Designing a minibinder against a Chloroflexota cupin

The target is a cupin domain-containing protein from Chloroflexota, or possibly one domain of it. The site combines a surface of beta strands with surrounding loops, and the binder is an 88-residue miniprotein.

Target sequence: MTTMADIAQVFDLRTPYLKAGRTTENRSRTDNLTVTIKVYAEGGENAMHNHSLQDHAFVVLEGEATFHLETDENVLVVGPYEGIMLPKGANYWFQSAGQGNLVLLRVAARVGERGHGGRLTPDGRPMPADSEENKRGVRVELPGKGFGSPGGLVA

Starting binder: MKLVKREKTDEYSQLYFENDDIDVRITIYVNKEGKFKVEFDAEGDFPSDEEIDEIVEEVRKEFGDEKADLFYRAAMRLKNGQGTPLLR

Modelled complex:
Amino acid sequence: MTTMADIAQVFDLRTPYLKAGRTTENRSRTDNLTVTIKVYAEGGENAMHNHSLQDHAFVVLEGEATFHLETDENVLVVGPYEGIMLPKGANYWFQSAGQGNLVLLRVAARVGERGHGGRLTPDGRPMPADSEENKRGVRVELPGKGFGSPGGLVA
Amino acid sequence: MKLVKREKTDEYSQLYFENDDIDVRITIYVNKEGKFKVEFDAEGDFPSDEEIDEIVEEVRKEFGDEKADLFYRAAMRLKNGQGTPLLR
């Protein structure tokens, strides 16, 4: 039986602001495409990495991001309503370049056969949650403050 | 899916799960006031029903029945392609 979910998915990008750390939340998915909201405050940036089976597009919704591409010295700054396309295999990391939270939309598309498609170090090793390369910071939300709501309120 | 890290402080508790291919990461957060949040970061295939059930039991052990049910509902909503609810 075909359901409405088989035809279309409605999703919401509203999310709390943070005092510290980062969040990464899938908000909609199919087998080939994910839509994710990301928020960065202080800490939580990953080291340089790539995705072997996915293209990633980032759109900055609030704040500014400095993207480091292949080396730390090769930088591009992306601001609100601007985006960057990172094809599979491209090494990158990014950090907030501005004041306050960085809020990003990420859309990732599968561009290869199913299999290992997560984050890889530049030398091809997986980046597990407990590795030095995957810097998961303490997540601390700002109470009652959120991206995308009038006055910053979270429902 | 495997529980790879547990953090607990006076202010919050978090559980971190990863699959074997390390392309699916799930984080479950509960603060001292009982606020619950789940982050799904699935770049690979979303977890199977069996994998979700395993995480549900870990959440139940750590946070109790109510939080396990909240996790299950959130996971199944994404797995079944229902997105996230619009809140106003």

The strands of the site include target T23 to R29, Q54, H56 and R106, and the loops include Q9 to R14, M127 to D130 and R136 to E141. All structures and binding effects here are predicted by computation, and none is a laboratory measurement. Each trial mutates the best binder so far, the incumbent, and is judged against it. Mutated residues always belong to the binder, and the partners named for them belong to the target.

The first trial is Y29K/V38F/E43I. Y29 rests against target R139 and V38 has no steady partner, while E43 forms salt bridges with R106 and R119 and a backbone hydrogen bond to Q54. Predicted affinity is lower. K29 and I43 only graze the target, F38 finds no partner, and binder K35 and K37 each lose a salt bridge. The scattered losses may add up, but no single mutation can be blamed.

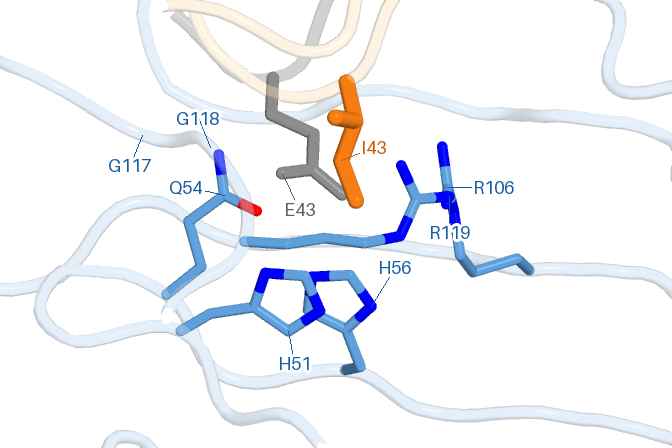
E43I near target Q54, H56, R106 and R119, with the old side chain gray, the new one orange and target residues blue. These views use one predicted model apiece and draw its polar contacts as dashes; some don't hold up in repeat predictions, and the text doesn't count them.

Next comes E18K/G83A/R88S. E18 lies against target P128 and A129, hydrogen bonding to the A129 backbone. G83 brushes Q9, V10 and R27, and R88 sits near the like-charged R14. The calculation strongly disfavors the set. A83 gains contact with R27 and S88 has no steady partner, while K18 hardly reaches P128. Lysine cannot accept a hydrogen bond as glutamate does, which may loosen the hold on this loop.

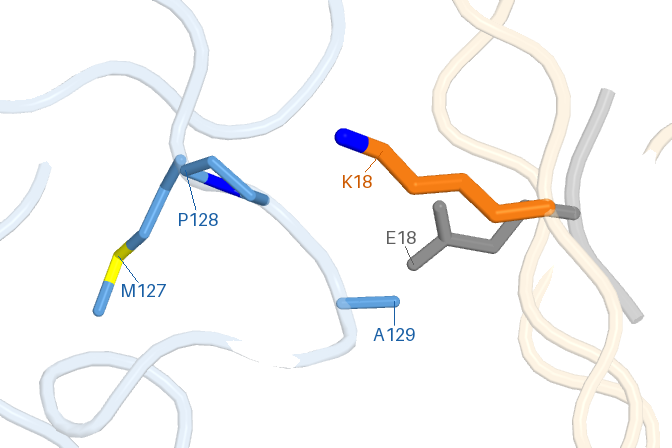
E18K beside target M127, P128 and A129.

In K35Y/E39S/L87I, K35 starts with a salt bridge to target E141, and L87 just reaches R14. E39 lies over T23 and E25 and pairs with R139. The trial is predicted to be neutral, so the incumbent stays. Y35 leans on E141, I87 meets R14 and V154, and S39 hydrogen bonds to E25 and R139. A small hydroxyl may suit a spot between opposite charges.

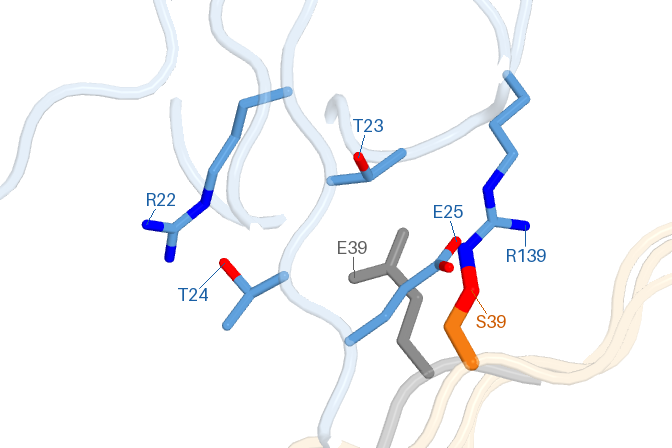
E39S with target T23, E25 and R139.

K37S/T84L/L86S changes a strand and the binder's tail. K37 pairs with target E25 and E141 but sits close to R139, while T84 touches R27 and L86 touches V10. The modelled interface improves, and this design becomes the incumbent. S37 hydrogen bonds to E141, L84 lies against R27 and bonds to it backbone to backbone, and S86 makes only glancing contacts. Less repulsion from R139 and a better anchored tail are both plausible reasons.

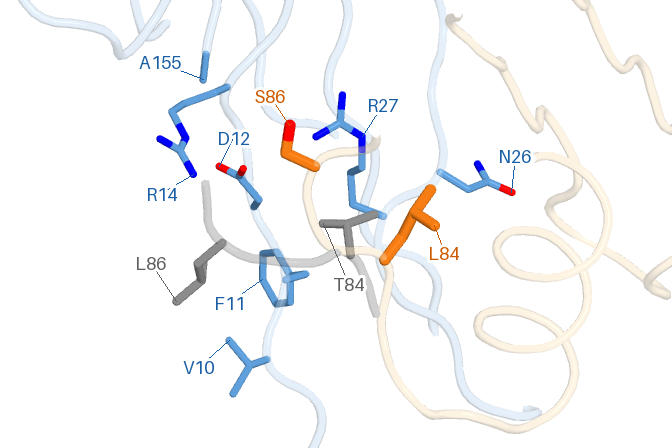
T84L and L86S near target V10, D12, R14 and R27.

F46Y/L78K alters F46, which rests on target R29, and L78, a helix residue covering N26 to R29. The design is predicted to bind far worse. It has no reliable pose, so its contacts cannot be read. One possibility is that a lysine is poorly tolerated in a packed position beside R27 and R29.

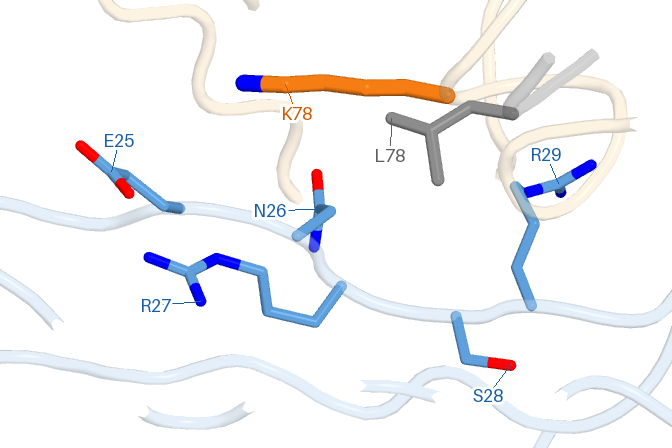
L78K by the target strand from E25 to R29.

D20E/P85R involves two loosely engaged residues: D20 has no steady partner, and P85 skims target D12. The pair is predicted to be beneficial and is carried forward. R85 settles against V10, and binder S86 gains a backbone hydrogen bond to D12. E20 merely approaches the like-charged D130, so a better seated tail seems the likelier explanation.

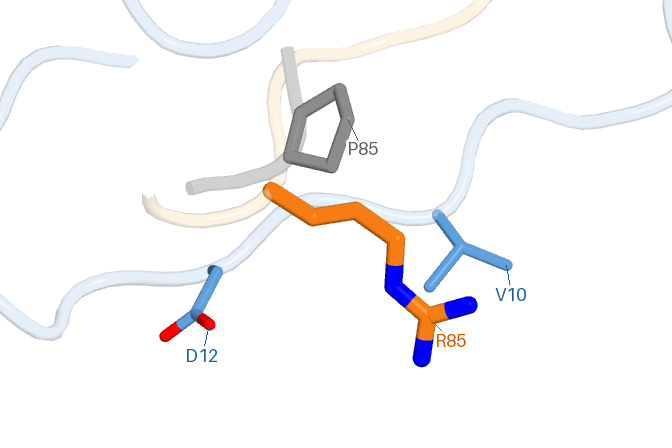
P85R with target V10 and D12.

The next trial is E18Q/I22A/F46Y. In this incumbent, E18 is near the like-charged target D130, I22 brushes G115, and F46 still rests on R29. The modelled interface deteriorates. Q18 and A22 make only faint contacts in the M127 to D130 loop, and the cause is unclear. Y46 keeps its place on R29, which hints that L78K was what unsettled the pose earlier.

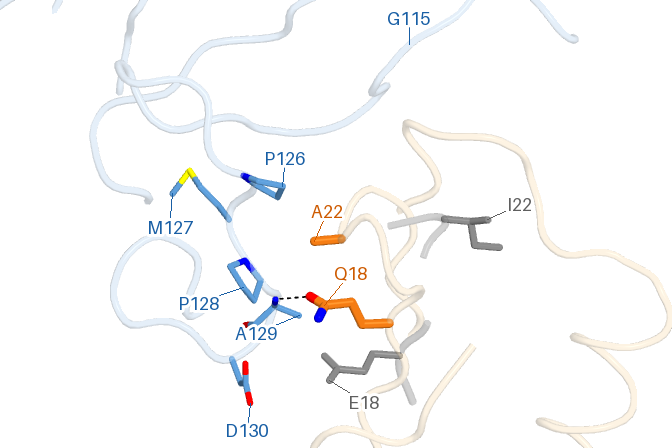
E18Q and I22A along the target loop from P126 to D130.

Y29N/D41P/E43L replaces Y29, which contacts target R139 and E141, along with D41, which touches T24, and E43, whose backbone bonds to Q54. Predicted affinity is about the same, and nothing is kept. N29 still reaches both partners, P41 makes a backbone hydrogen bond to R29, and L43 is only loosely engaged. Binder F40 loses its bonds to target N26, so gains and losses may cancel. Neither acid appears indispensable here.

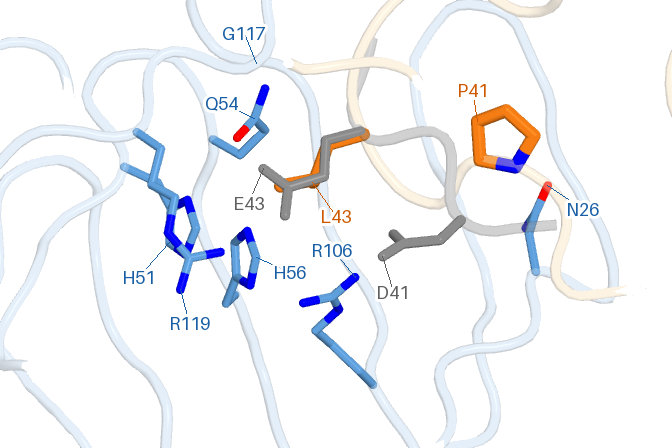
D41P and E43L near target N26, Q54, H56 and R106.

In E39N/Q82S/S86F, E39 begins with its salt bridge to target R139 and a hydrogen bond to the T24 backbone. Q82 grazes Q9 and V10, and S86 hydrogen bonds to D12. Predicted affinity is much lower. N39 keeps T24 but loses R139, S82 remains peripheral, and F86 trades D12 for L153 to A155. The new greasy contact apparently cannot replace the lost polar ones.

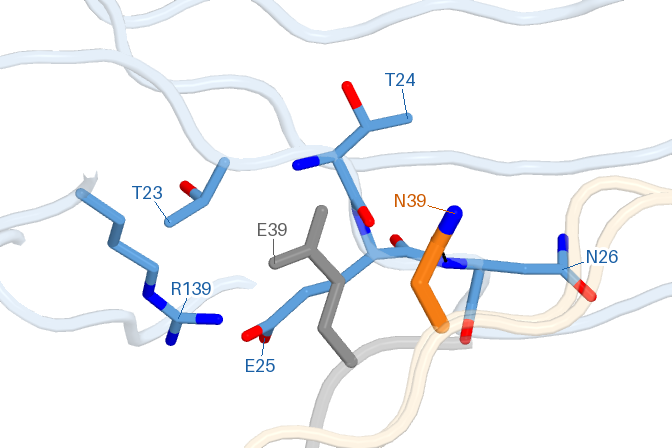
E39N with target T24, E25 and R139.

Y12G/Y29E/R88S removes two aromatic rings, with Y12 lying on target V140 and Y29 on R139 and E141. R88 has no steady partner. The calculation disfavors the combination. G12 loses contact, E29 retains only R139, and S88 skims R14. Thinner coverage of the V138 to E141 loop may be responsible, and glycine could also weaken the binder's strand.

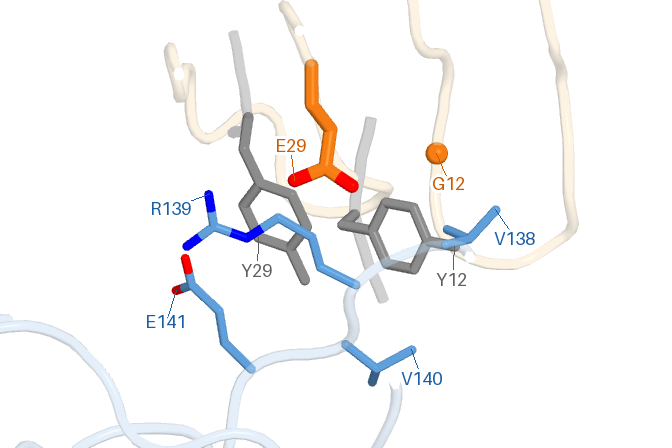
Y12G and Y29E beside target V138 to E141.

Y16K/E39L/S86P takes in Y16, currently without a steady partner, as well as E39 with its bonds to target T24 and R139, and S86 with its bonds to D12. This design is predicted to bind worse. K16 finds no partner. L39 still touches T23, E25 and R139, and P86 touches D12, but their polar bonds are gone. Filling the space is probably not enough.

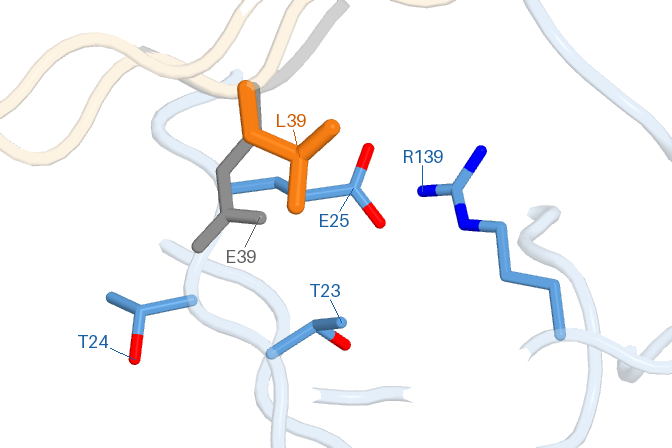
E39L among target T23, T24, E25 and R139.

Then comes Y29Q/A74L/L87D. Y29 contacts target R139 and bonds to the E141 backbone, A74 has no steady partner, and L87 brushes A155. Predicted affinity is higher, and all three mutations enter the incumbent. Q29 keeps contact with R139, L74 reaches A155, and D87 lies against V154. Added packing at the target's C-terminal end may explain the gain, though no mutation is tested alone.

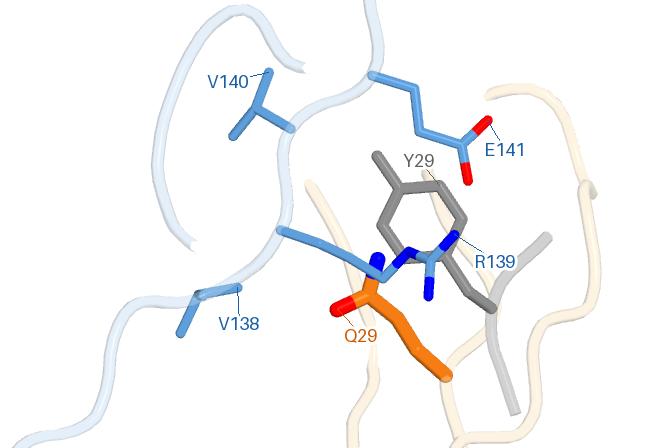
Y29Q next to target V138 to E141.

E20F/E39D/E43D starts from E20 against target P128 and E39 bonded to T24 and R139. E43 now pairs with R106 and hydrogen bonds to H56. The calculation shows no clear preference, leaving the incumbent in place. F20 spreads over P126 and P128, while both aspartates preserve the salt bridges and hydrogen bonds of the glutamates. A shorter acid seems able to do the same job.

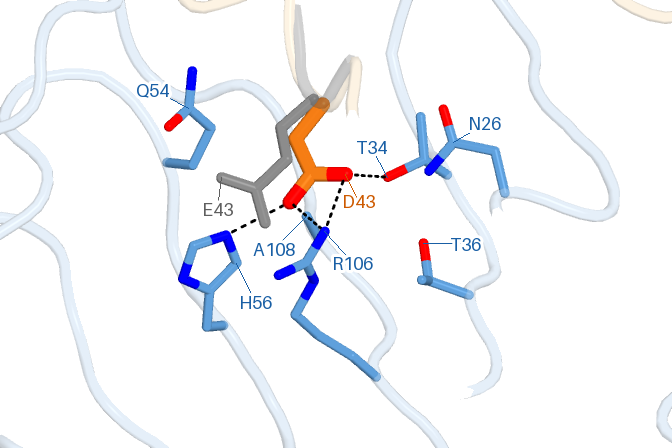
E43D with target T34, H56, R106 and A108.

E39F/R85E changes the same glutamate, paired with target R139, together with R85, which rests on V10. The pair is predicted to be strongly deleterious. F39 touches T23, E25, G137 and R139 without any polar bond, and E85 hardly contacts V10 or D12. The lost salt bridge and a new negative charge near D12 could both contribute.

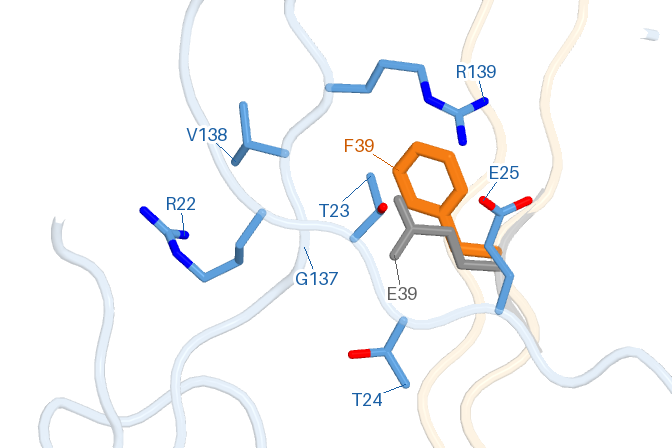
E39F near target T23, E25, G137 and R139.

In R25K/S86R, binder R25 begins close to the like-charged target R119, touching A129 and hydrogen bonding to M127 and N134. S86 bonds through its backbone to D12. Predicted affinity is essentially unchanged, and the incumbent stands. K25 keeps the N134 bond, while R86 holds D12 and extends to R14 and P150 through L153. That wider contact may be offset by repulsion from R27 and by the contacts that binder Y16 and E18 lose.

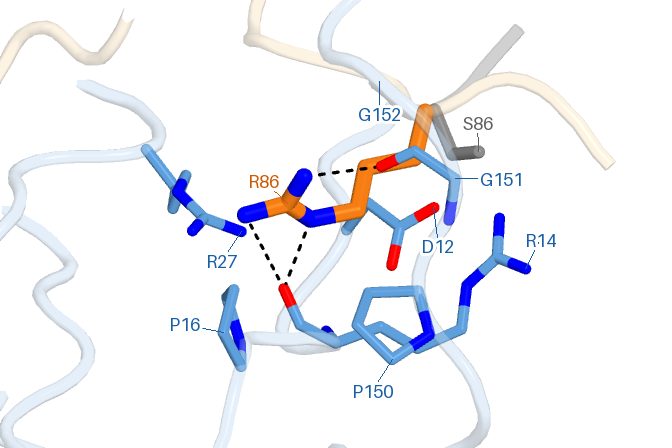
S86R among target D12, R14, R27 and P150 to G152.

E39R/S86N again replaces E39, the partner of target T24 and R139, and S86, the partner of D12. The modelled interface deteriorates sharply, and the pose shifts. N86 keeps the backbone bond to D12, but R39 touches only T23 and E25. Suspicion therefore falls on the charge reversal, which brings an arginine to the spot that faced R139.

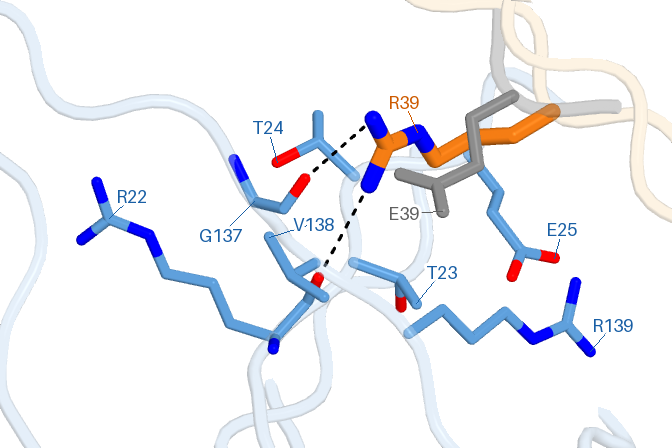
E39R with target T23, E25 and R139.

R25E/Q29W swaps out R25, which bonds to target M127 and N134 beside R119, and Q29, which touches R139. The trial is predicted to be neutral and is not kept. Binder E25 forms a salt bridge with R119 but gives up the hydrogen bonds, and W29 covers V138 and R139. Binder Q14 and Y16 lose contact with target R136, so the exchange may simply balance out.

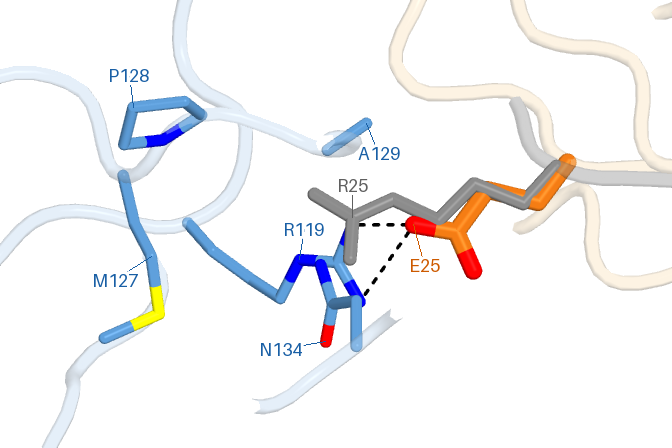
R25E near target R119, M127, A129 and N134.

The best design overall carries K37S/T84L/L86S, D20E/P85R and Y29Q/A74L/L87D. It is predicted to bind far better than the start, with a confidently modelled interface.

Final binder: MKLVKREKTDEYSQLYFENEDIDVRITIQVNKEGKFSVEFDAEGDFPSDEEIDEIVEEVRKEFGDEKADLFYRLAMRLKNGQGLRSDR

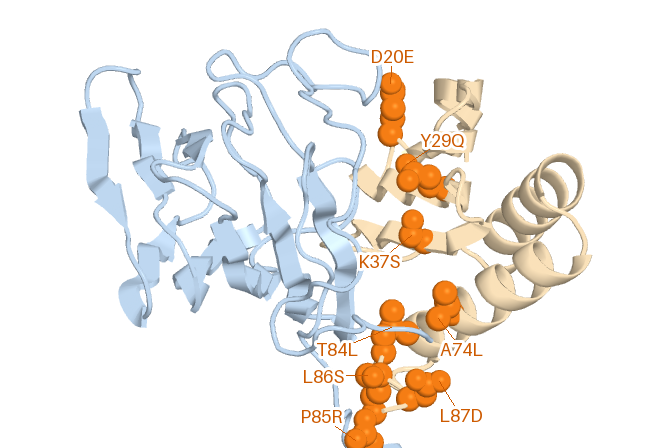
The final complex, with the target pale blue, the binder pale orange and side chains that differ from the start shown as orange spheres.

Since mutations always came in groups, what this target wants is inferred from patterns. The predictions favor a binder strand running alongside target T23 to N26, with a residue at binder position 39 that can form a polar bond to target R139. Glutamate, aspartate and serine all do so, whereas every trial with asparagine, leucine, phenylalanine or arginine there was disfavored. Nearby, the favored design has a small serine at 37 and glutamine at 29. Neutral residues at 29 seem acceptable, while both charged replacements came in disfavored sets.

Around that strand, the predictions favor keeping binder E18 at target P128 and A129, Y12 against the V138 loop, and the hydrophobic F46 and L78 over the N26 to R29 strand. Acids at binder 41 and 43 complement target R106 but appear replaceable, and position 25 tolerates either charge.

In the tail, the calculation favors binder L84 against target R27, R85 against V10, and a residue at 86 that keeps its backbone bond to D12, with L74 and D87 reaching A155 and V154. It argues against lysine at 18 or 78, an acid at 85, and phenylalanine or proline at 86, and above all against giving up the polar link to target R139.